Designing a minibinder for Lactobacillus acylphosphatase

The target is acylphosphatase from Lactobacillus, a small enzyme that hydrolyzes acyl phosphates.

Target sequence: METREIHVYGLVQGVGFRWCTQILAKKYFLKGWVKNESDGSVNILIQGKDYVLNKFIQELPAAQSPAARIDKIEQKQLTNVAPLTRFTVKY

The starting design, an 82-residue minibinder: EPPPPDMIAKEVKRKKTTLTVIADLGLDDTYSLFGHIEDENGSKMQYLGKAKNYKEALRLMEIAKKLFLAGKKNLAEELKKQ

Here is the predicted structure of the unmutated complex.
């Protein structure tokens, strides 16, 4: 089981991004959360098998509403993260 | 008194179609409204407009649900009349 933190930049707040992200994560049975950041970016944490995380990230732009625009995605692998039991929208 | 949530979702069904109305808080502290419509053939996301605050978002979400239950096809256009 791998854990990744994903930072998404662009027109990603107030465009239904977190809702569409949650739907995609549930499609792949991934656990984690998605959160708006104060700088206008969205931060995502996902846990699962590495190849599933890769598919999630690959499909993330296509899963969004037409109002969203992703300009940049940064990702990093995390260690020592406790297993989560569901995927949630975080404040 | 708890702060209003920055994302709200309300689900309603009509026949074999499900509408989820979503209010998503933006950087300008307004809510953008979306309708996620699902049926047996797929799903579609539609922009429904903007609400100036939480109370207005809840009001417009309720109207959107009622319009959907009444069979209106263009929820965005109907909400502009509100």
């Amino acid at each position: 089981m791998e854990t990744r933190e994903i930072h998404v930049y662009g027109l990603v707040q107030g465009v239904g991004f977190r809702w569409c992200t949650q739907i995609l994560a549930k499609k792949y049975f991934l656990k984690g959360w998605v959160k708006n950041e104060s700088d206008g970016s969205v931060n995502i944490l996902i846990q699962g098998k590495d190849y599933v995380l890769n598919k999630f990230i690959q499909e993330l732009p296509a899963a969004q509403s037409p109002a969203a625009r992703i300009d940049k995605i940064e990702q990093k692998q995390l260690t020592n993260v406790a297993p989560l039991t569901r995927f949630t929208v975080k404040y | 008194e708890p702060p209003p949530p920055d994302m709200i979702a309300k689900e309603v069904k009509r026949k074999k179609t499900t509408l989820t109305v979503i209010a998503d808080l933006g950087l300008d502290d307004t809510y953008s409204l979306f309708g996620h419509i699902e049926d047996e053939n797929g799903s579609k996301m539609q922009y429904l407009g903007k609400a100036k605050n939480y109370k207005e978002a809840l009001r417009l979400m309720e109207i959107a649900k009622k319009l959907f239950l009444a069979g209106k096809k263009n929820l965005a256009e109907e909400l502009k009349k509100q």

The site spans the target's G14–V15–G16 loop and the adjoining helix bearing R18 and W19, with V89 and Y91 nearby. The binder meets it mainly with its strands. Binder D24, S32 and F34 face the loop, D6 and D24 pair with target R18, and binder M7, A9, T20, I22 and M45 surround target W19.

All structures and outcomes here are computed rather than measured, so experiments could tell a different story. Each variant is made from, and compared with, the best design so far, called the template.

What does E77→K + K81→N do?

Result: The variant ranks about the same, and the template stays. Both positions lie in the binder's second helix and make no lasting contact with the target before or after, which probably explains why altering their charges matters little.

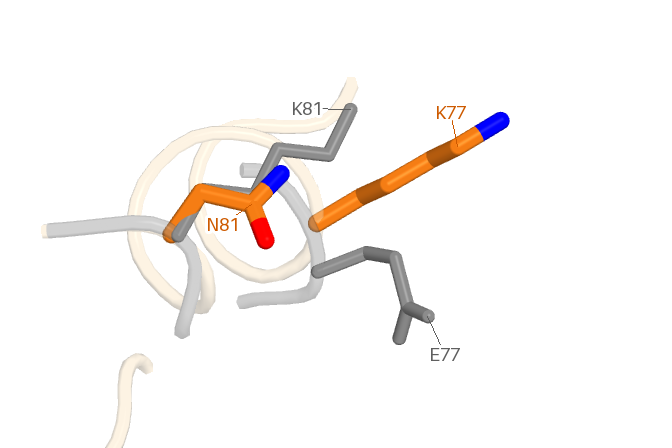
E77→K + K81→N, with old side chains in gray and new ones in orange; target residues, blue in the close-ups, are too distant to appear here. In every panel, a dashed line is a polar contact in that particular model; the description keeps to bonds found in a majority of the models.

How does D6→E fare?

Result: It is a better predicted binder and becomes the template. This binder loop residue keeps its salt bridge with target R18 and its packing on target Y91, but gives up a backbone hydrogen bond to the arginine. Binder F34 gains contact with target S65, while binder M7 and L27 ease away from target R18 and G40, respectively. Glutamate's extra methylene may let the charges pair more comfortably.

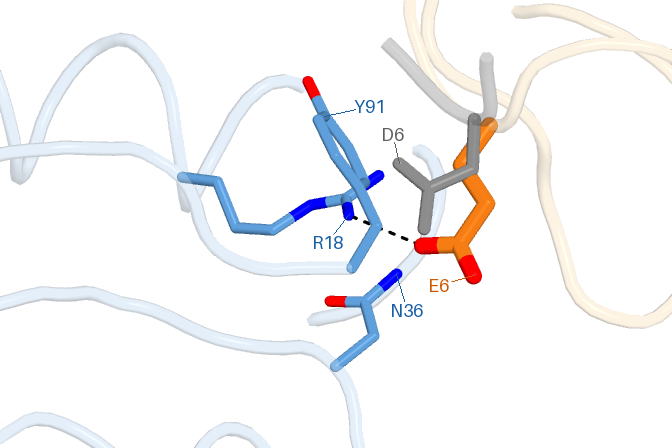
D6→E beside target R18, N36 and Y91.

What happens with M7→F + D24→Y?

Result: The variant ranks far worse and is set aside. In the template, M7 on the first strand lies against target W19 and V89. D24 on the second strand hydrogen-bonds to the backbone of target V15 and G16 and forms a salt bridge with target R18. The variant cannot be placed reliably, so its contacts are unknown. Trading a compact carboxylate for a bulky neutral ring is a plausible cause, though either substitution could contribute.

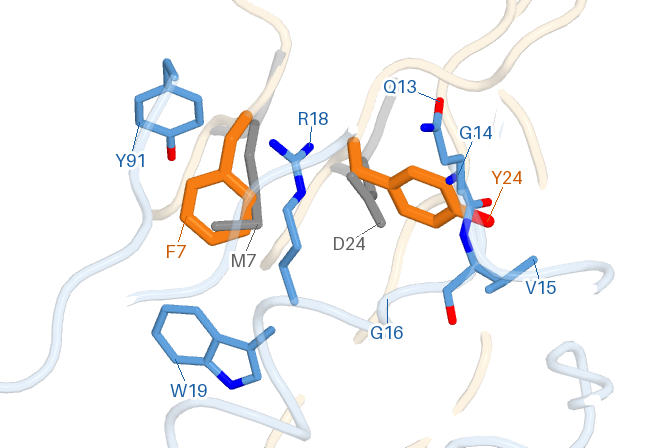
M7→F + D24→Y laid onto the earlier design's pose, near target V15, G16, R18 and W19.

And M7→Q + D24→E?

Result: This variant is far less likely to bind, by the model, and is not kept. Its position on the target is also uncertain. Glutamate preserves the charge at binder position 24 but lengthens the side chain, while glutamine puts a polar amide where methionine met hydrophobic surface. The two effects cannot be separated.

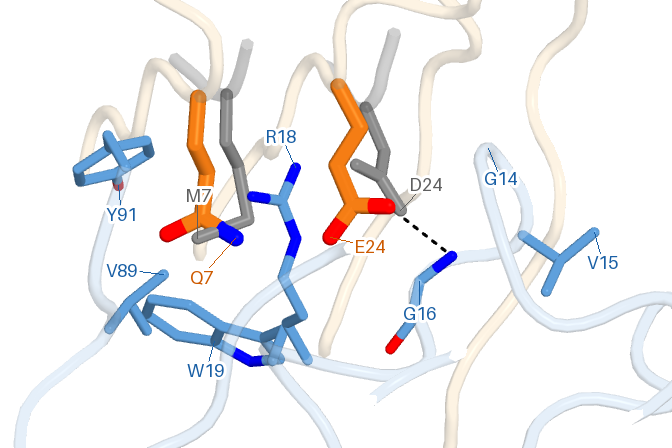
M7→Q + D24→E with target V15, G16, R18, W19 and V89.

What is the effect of F34→Y?

Result: It is predicted to destabilize the complex, so F34 stays. On the binder's third strand, phenylalanine rests against target V15, G16 and S65. Tyrosine exchanges the S65 contact for target A67 and adds a hydrogen bond to the backbone of target G14, while binder H36 reaches target W19. The new bond may not repay the cost of taking a hydroxyl out of water and fitting it against the loop.

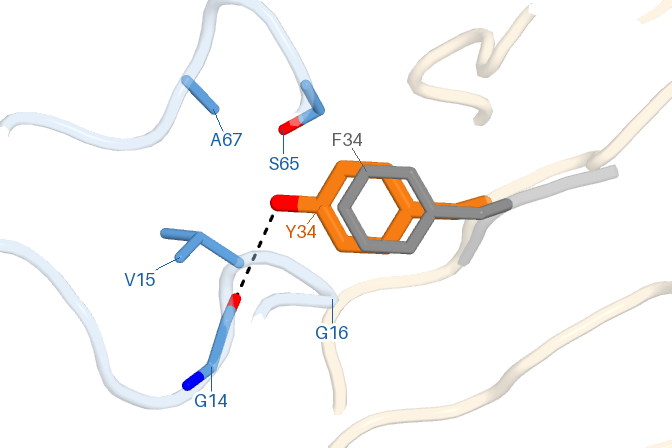
F34→Y among target G14, V15, G16, S65 and A67.

How does G26→T + S32→H compare?

Result: It is a poorer predicted binder, and the template holds. Binder position 26, on the second strand, only grazes target G14 either way. On the third strand, histidine retains serine's hydrogen bond to that glycine's backbone. Binder H36 gains contact with target W19, but binder D24 stops packing against target G16, suggesting that the larger side chains disturb the fit along the loop.

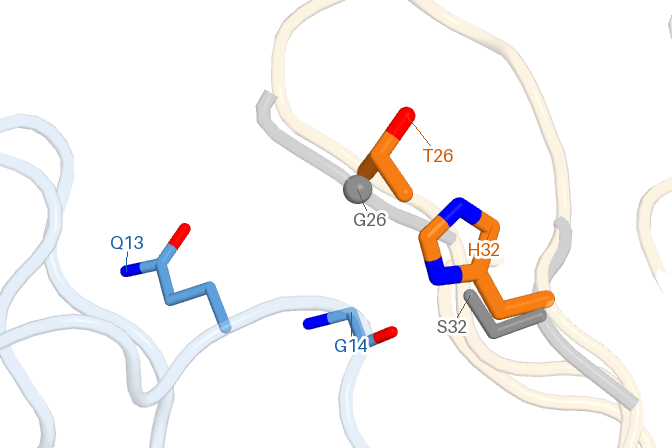
G26→T + S32→H near target Q13 and G14.

What comes of H36→M + M45→T?

Result: The variant ranks worse and is dropped. Binder H36, on the third strand, touches target I23, and methionine there adds target W19. On the fourth strand, however, threonine loses the hold that M45 has on target W19 and C20. Binder A9 also leaves W19, while binder M7 gains target Y91. The packing lost along the target helix may outweigh the gains.

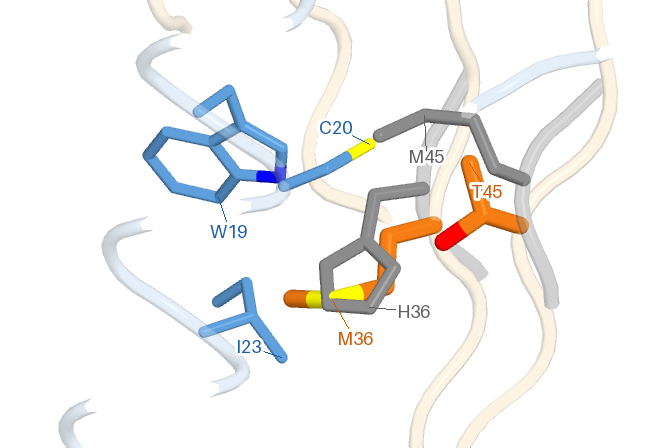
H36→M + M45→T with target W19, C20 and I23.

What about M7→F + D24→E?

Result: It is a much poorer predicted binder and is not carried forward. No dependable binding geometry emerges to compare with the template's contacts at target W19 and the loop. Each substitution has already appeared in another low-ranking pair, but neither has been tested alone.

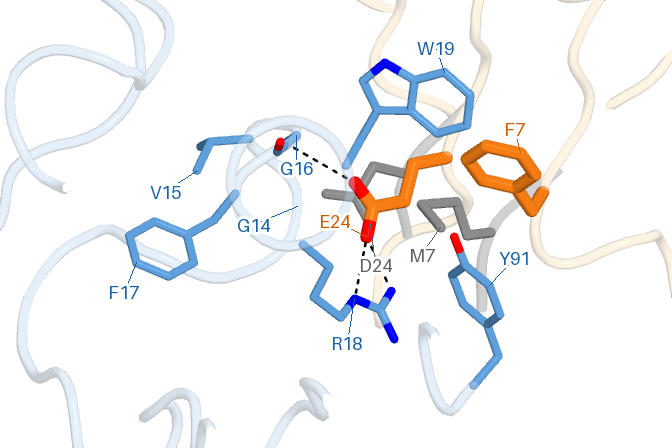
M7→F + D24→E near target G14, V15, G16, R18, W19 and Y91.

Where does T20→Y + L27→N rank?

Result: It comes out about level with the template, which is retained. Binder position 20, on the second strand, contacts target W19 as either threonine or tyrosine. Binder loop position 27 remains at the fringe, just brushing target Q13. A new hydrogen bond from binder H36 to target W19 brings no evident net benefit.

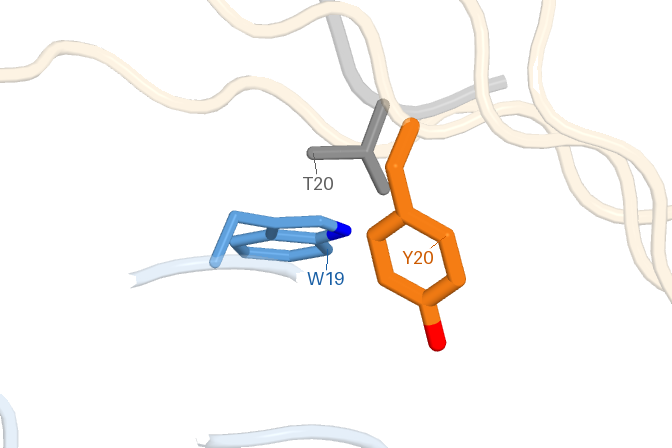
T20→Y beside target W19.

What does I22→V + H36→F do?

Result: The pair is predicted to stabilize the complex, and both substitutions enter the template. Valine on the second strand keeps isoleucine's contact with target W19. Where histidine touched only target I23, phenylalanine spans target W19, C20 and I23. Binder M45 trades target W19 for S65, and binder M7 gains target Y91. A nonpolar ring plausibly suits this hydrophobic helix face, and the smaller valine may make room for it, but neither can be credited alone.

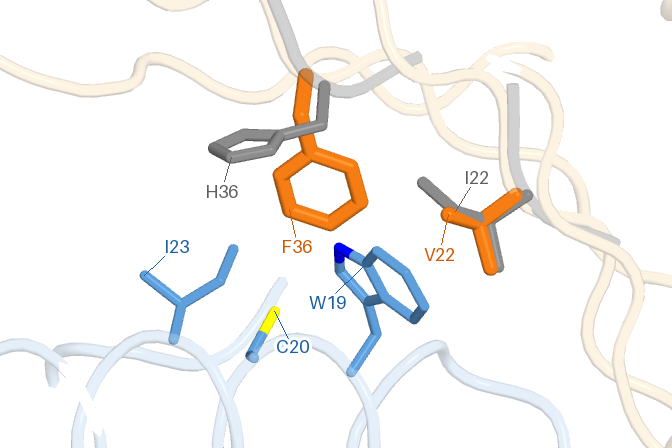
I22→V + H36→F with target W19, C20 and I23.

How does N74→D fare?

Result: Predicted binding is essentially unchanged, and the template stays. Neither asparagine nor aspartate in this binder loop steadily engages the target, so the added charge presumably has little to act on.

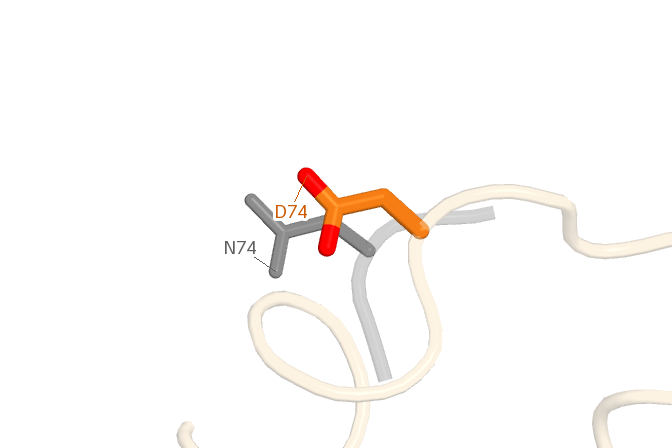
N74→D, with no target residue near enough to be drawn.

What follows from E6→D + D24→H?

Result: The variant ranks far worse and is discarded. It has no trustworthy placement from which to read contacts. Aspartate at binder position 6 was compatible with the starting interface, so suspicion falls mainly on H24. Histidine lacks the negative charge that suits target R18 and the loop's backbone NH groups.

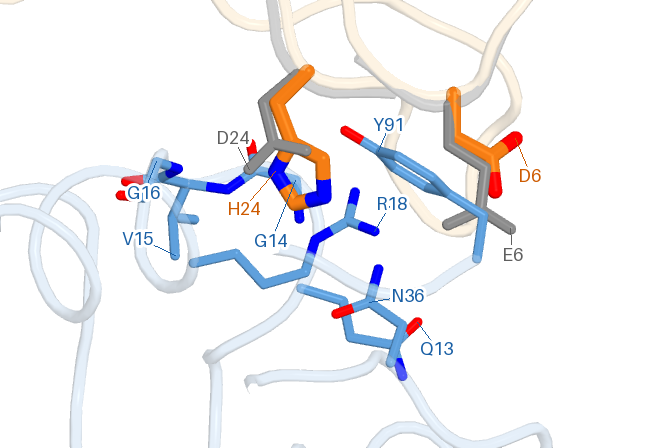
E6→D + D24→H laid onto the earlier design's pose, near target V15, G16, R18 and Y91.

What happens with M7→D + S32→I?

Result: The model makes this variant far less likely to bind, and the template stands. Binder D7 forms a salt bridge with target R18 and hydrogen bonds with target W19 and Y91, but loses methionine's contact with target V89. Binder I32 replaces serine's hydrogen bond to target G14 with packing on target V15. Binder T20 and M45 lose target W19 and C20, respectively. Burying a charge in a largely hydrophobic spot may cost more than the polar bonds return, though isoleucine could share the blame.

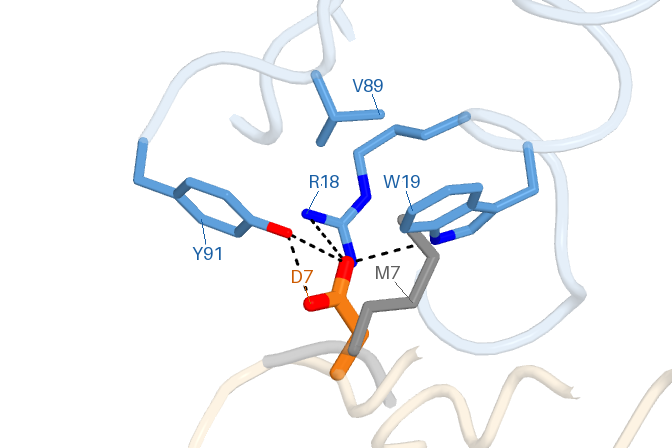
M7→D among target R18, W19, V89 and Y91.

How does D24→E + L25→A compare?

Result: It is predicted to destabilize the complex greatly and is not kept. Binder E24 still pairs with target R18, but its backbone partners shift from target V15 and G16 to G14 and G16, and it no longer packs against G16. Binder E6 and M45 lose target Y91 and C20, respectively. Since neighboring binder position 25 hardly meets target G14 in either form, the likelier cause is an acid too long for the loop.

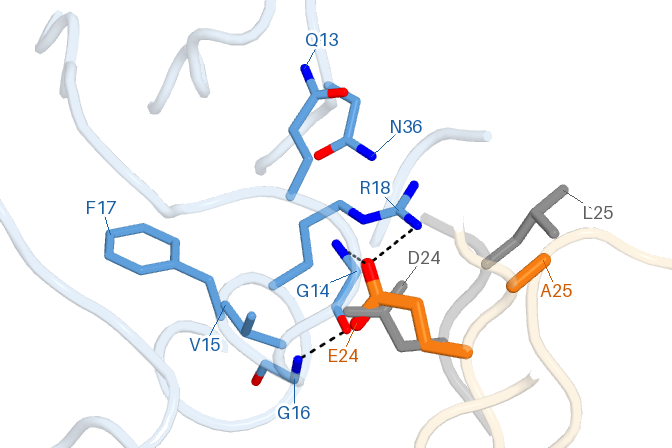
D24→E + L25→A beside target G14, V15, G16 and R18.

What is the effect of S32→L + S43→N?

Result: The variant is more likely to bind, by the model, and becomes the template. Leucine gives up serine's hydrogen bond to target G14 and settles against target V15. On the binder's fourth strand, N43 reaches target I23, where serine had no steady contact. Added packing at either position could explain the gain. Because I32 made the same trade as L32, losing that hydrogen bond seems unlikely to explain the earlier M7→D + S32→I result.

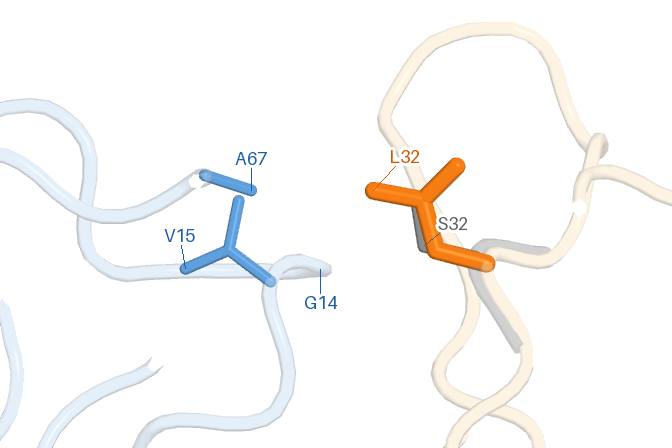
S32→L with target G14, V15 and A67.

What does E6→D + F34→G do?

Result: It is a far poorer predicted binder, leaving the template in place. Binder D6 keeps its contacts with target R18 and Y91 and regains the backbone hydrogen bond. Glycine loses all of phenylalanine's packing on target V15, G16 and S65. Binder N43 also leaves target I23, although binder M7 and L32 pick up target R18 and G14, respectively. Aspartate versus glutamate alone made a smaller difference earlier, so removing the ring, and perhaps loosening the strand, probably accounts for much of the drop.

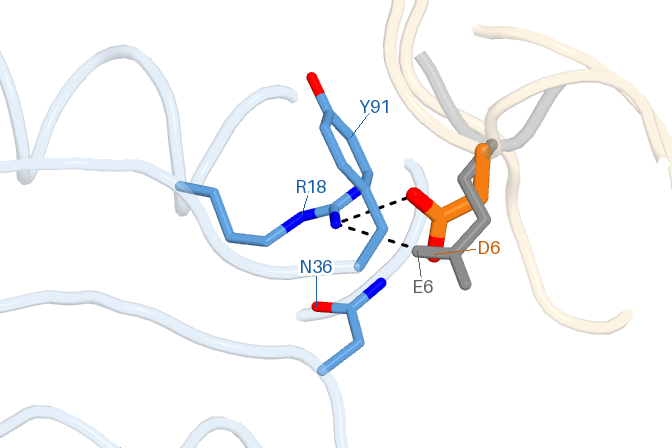
E6→D beside target R18, N36 and Y91.

The best design overall carries D6→E + I22→V + S32→L + H36→F + S43→N. It ranks far better than the start, and its interface is predicted with confidence.

Final sequence: EPPPPEMIAKEVKRKKTTLTVVADLGLDDTYLLFGFIEDENGNKMQYLGKAKNYKEALRLMEIAKKLFLAGKKNLAEELKKQ

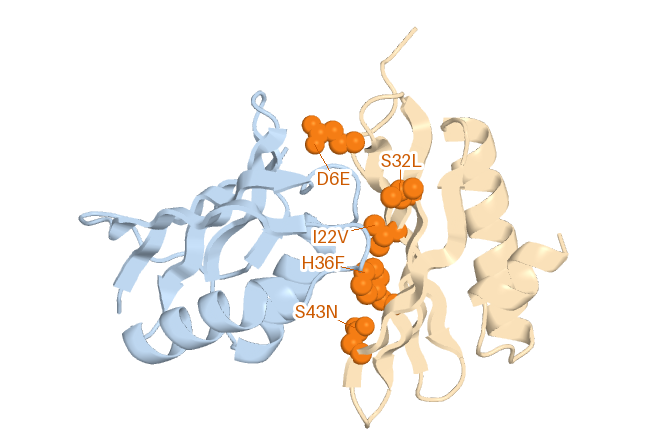
The whole final complex, with the target in pale blue, the binder in pale orange and side chains that differ from the start as orange spheres.

At the target loop, the predictions favor a short acid and nonpolar cover. Binder D24 engages the backbone of target V15 and G16 together with R18. Every variant replacing it ranks far worse, even with glutamate, although each also carries another substitution. Binder F34 covers the same loop and is preferred to tyrosine and, apparently, glycine. At binder position 6, glutamate is favored over aspartate as a further partner for target R18.

Along the target helix, the predictions favor mostly hydrophobic packing: binder M7, A9, T20 and V22 around target W19, and binder F36 across target W19, C20 and I23. Binder L32, N43 and M45 extend the surface to target V15, I23 and S65, respectively. The support for V22 with F36, and for L32 with N43, applies to each pair together. The predictions argue against replacing binder D24 or F34 and, less certainly, against putting a charge at position 7 or shortening M45. They also caution against pursuing extra hydrogen bonds at the expense of close nonpolar packing.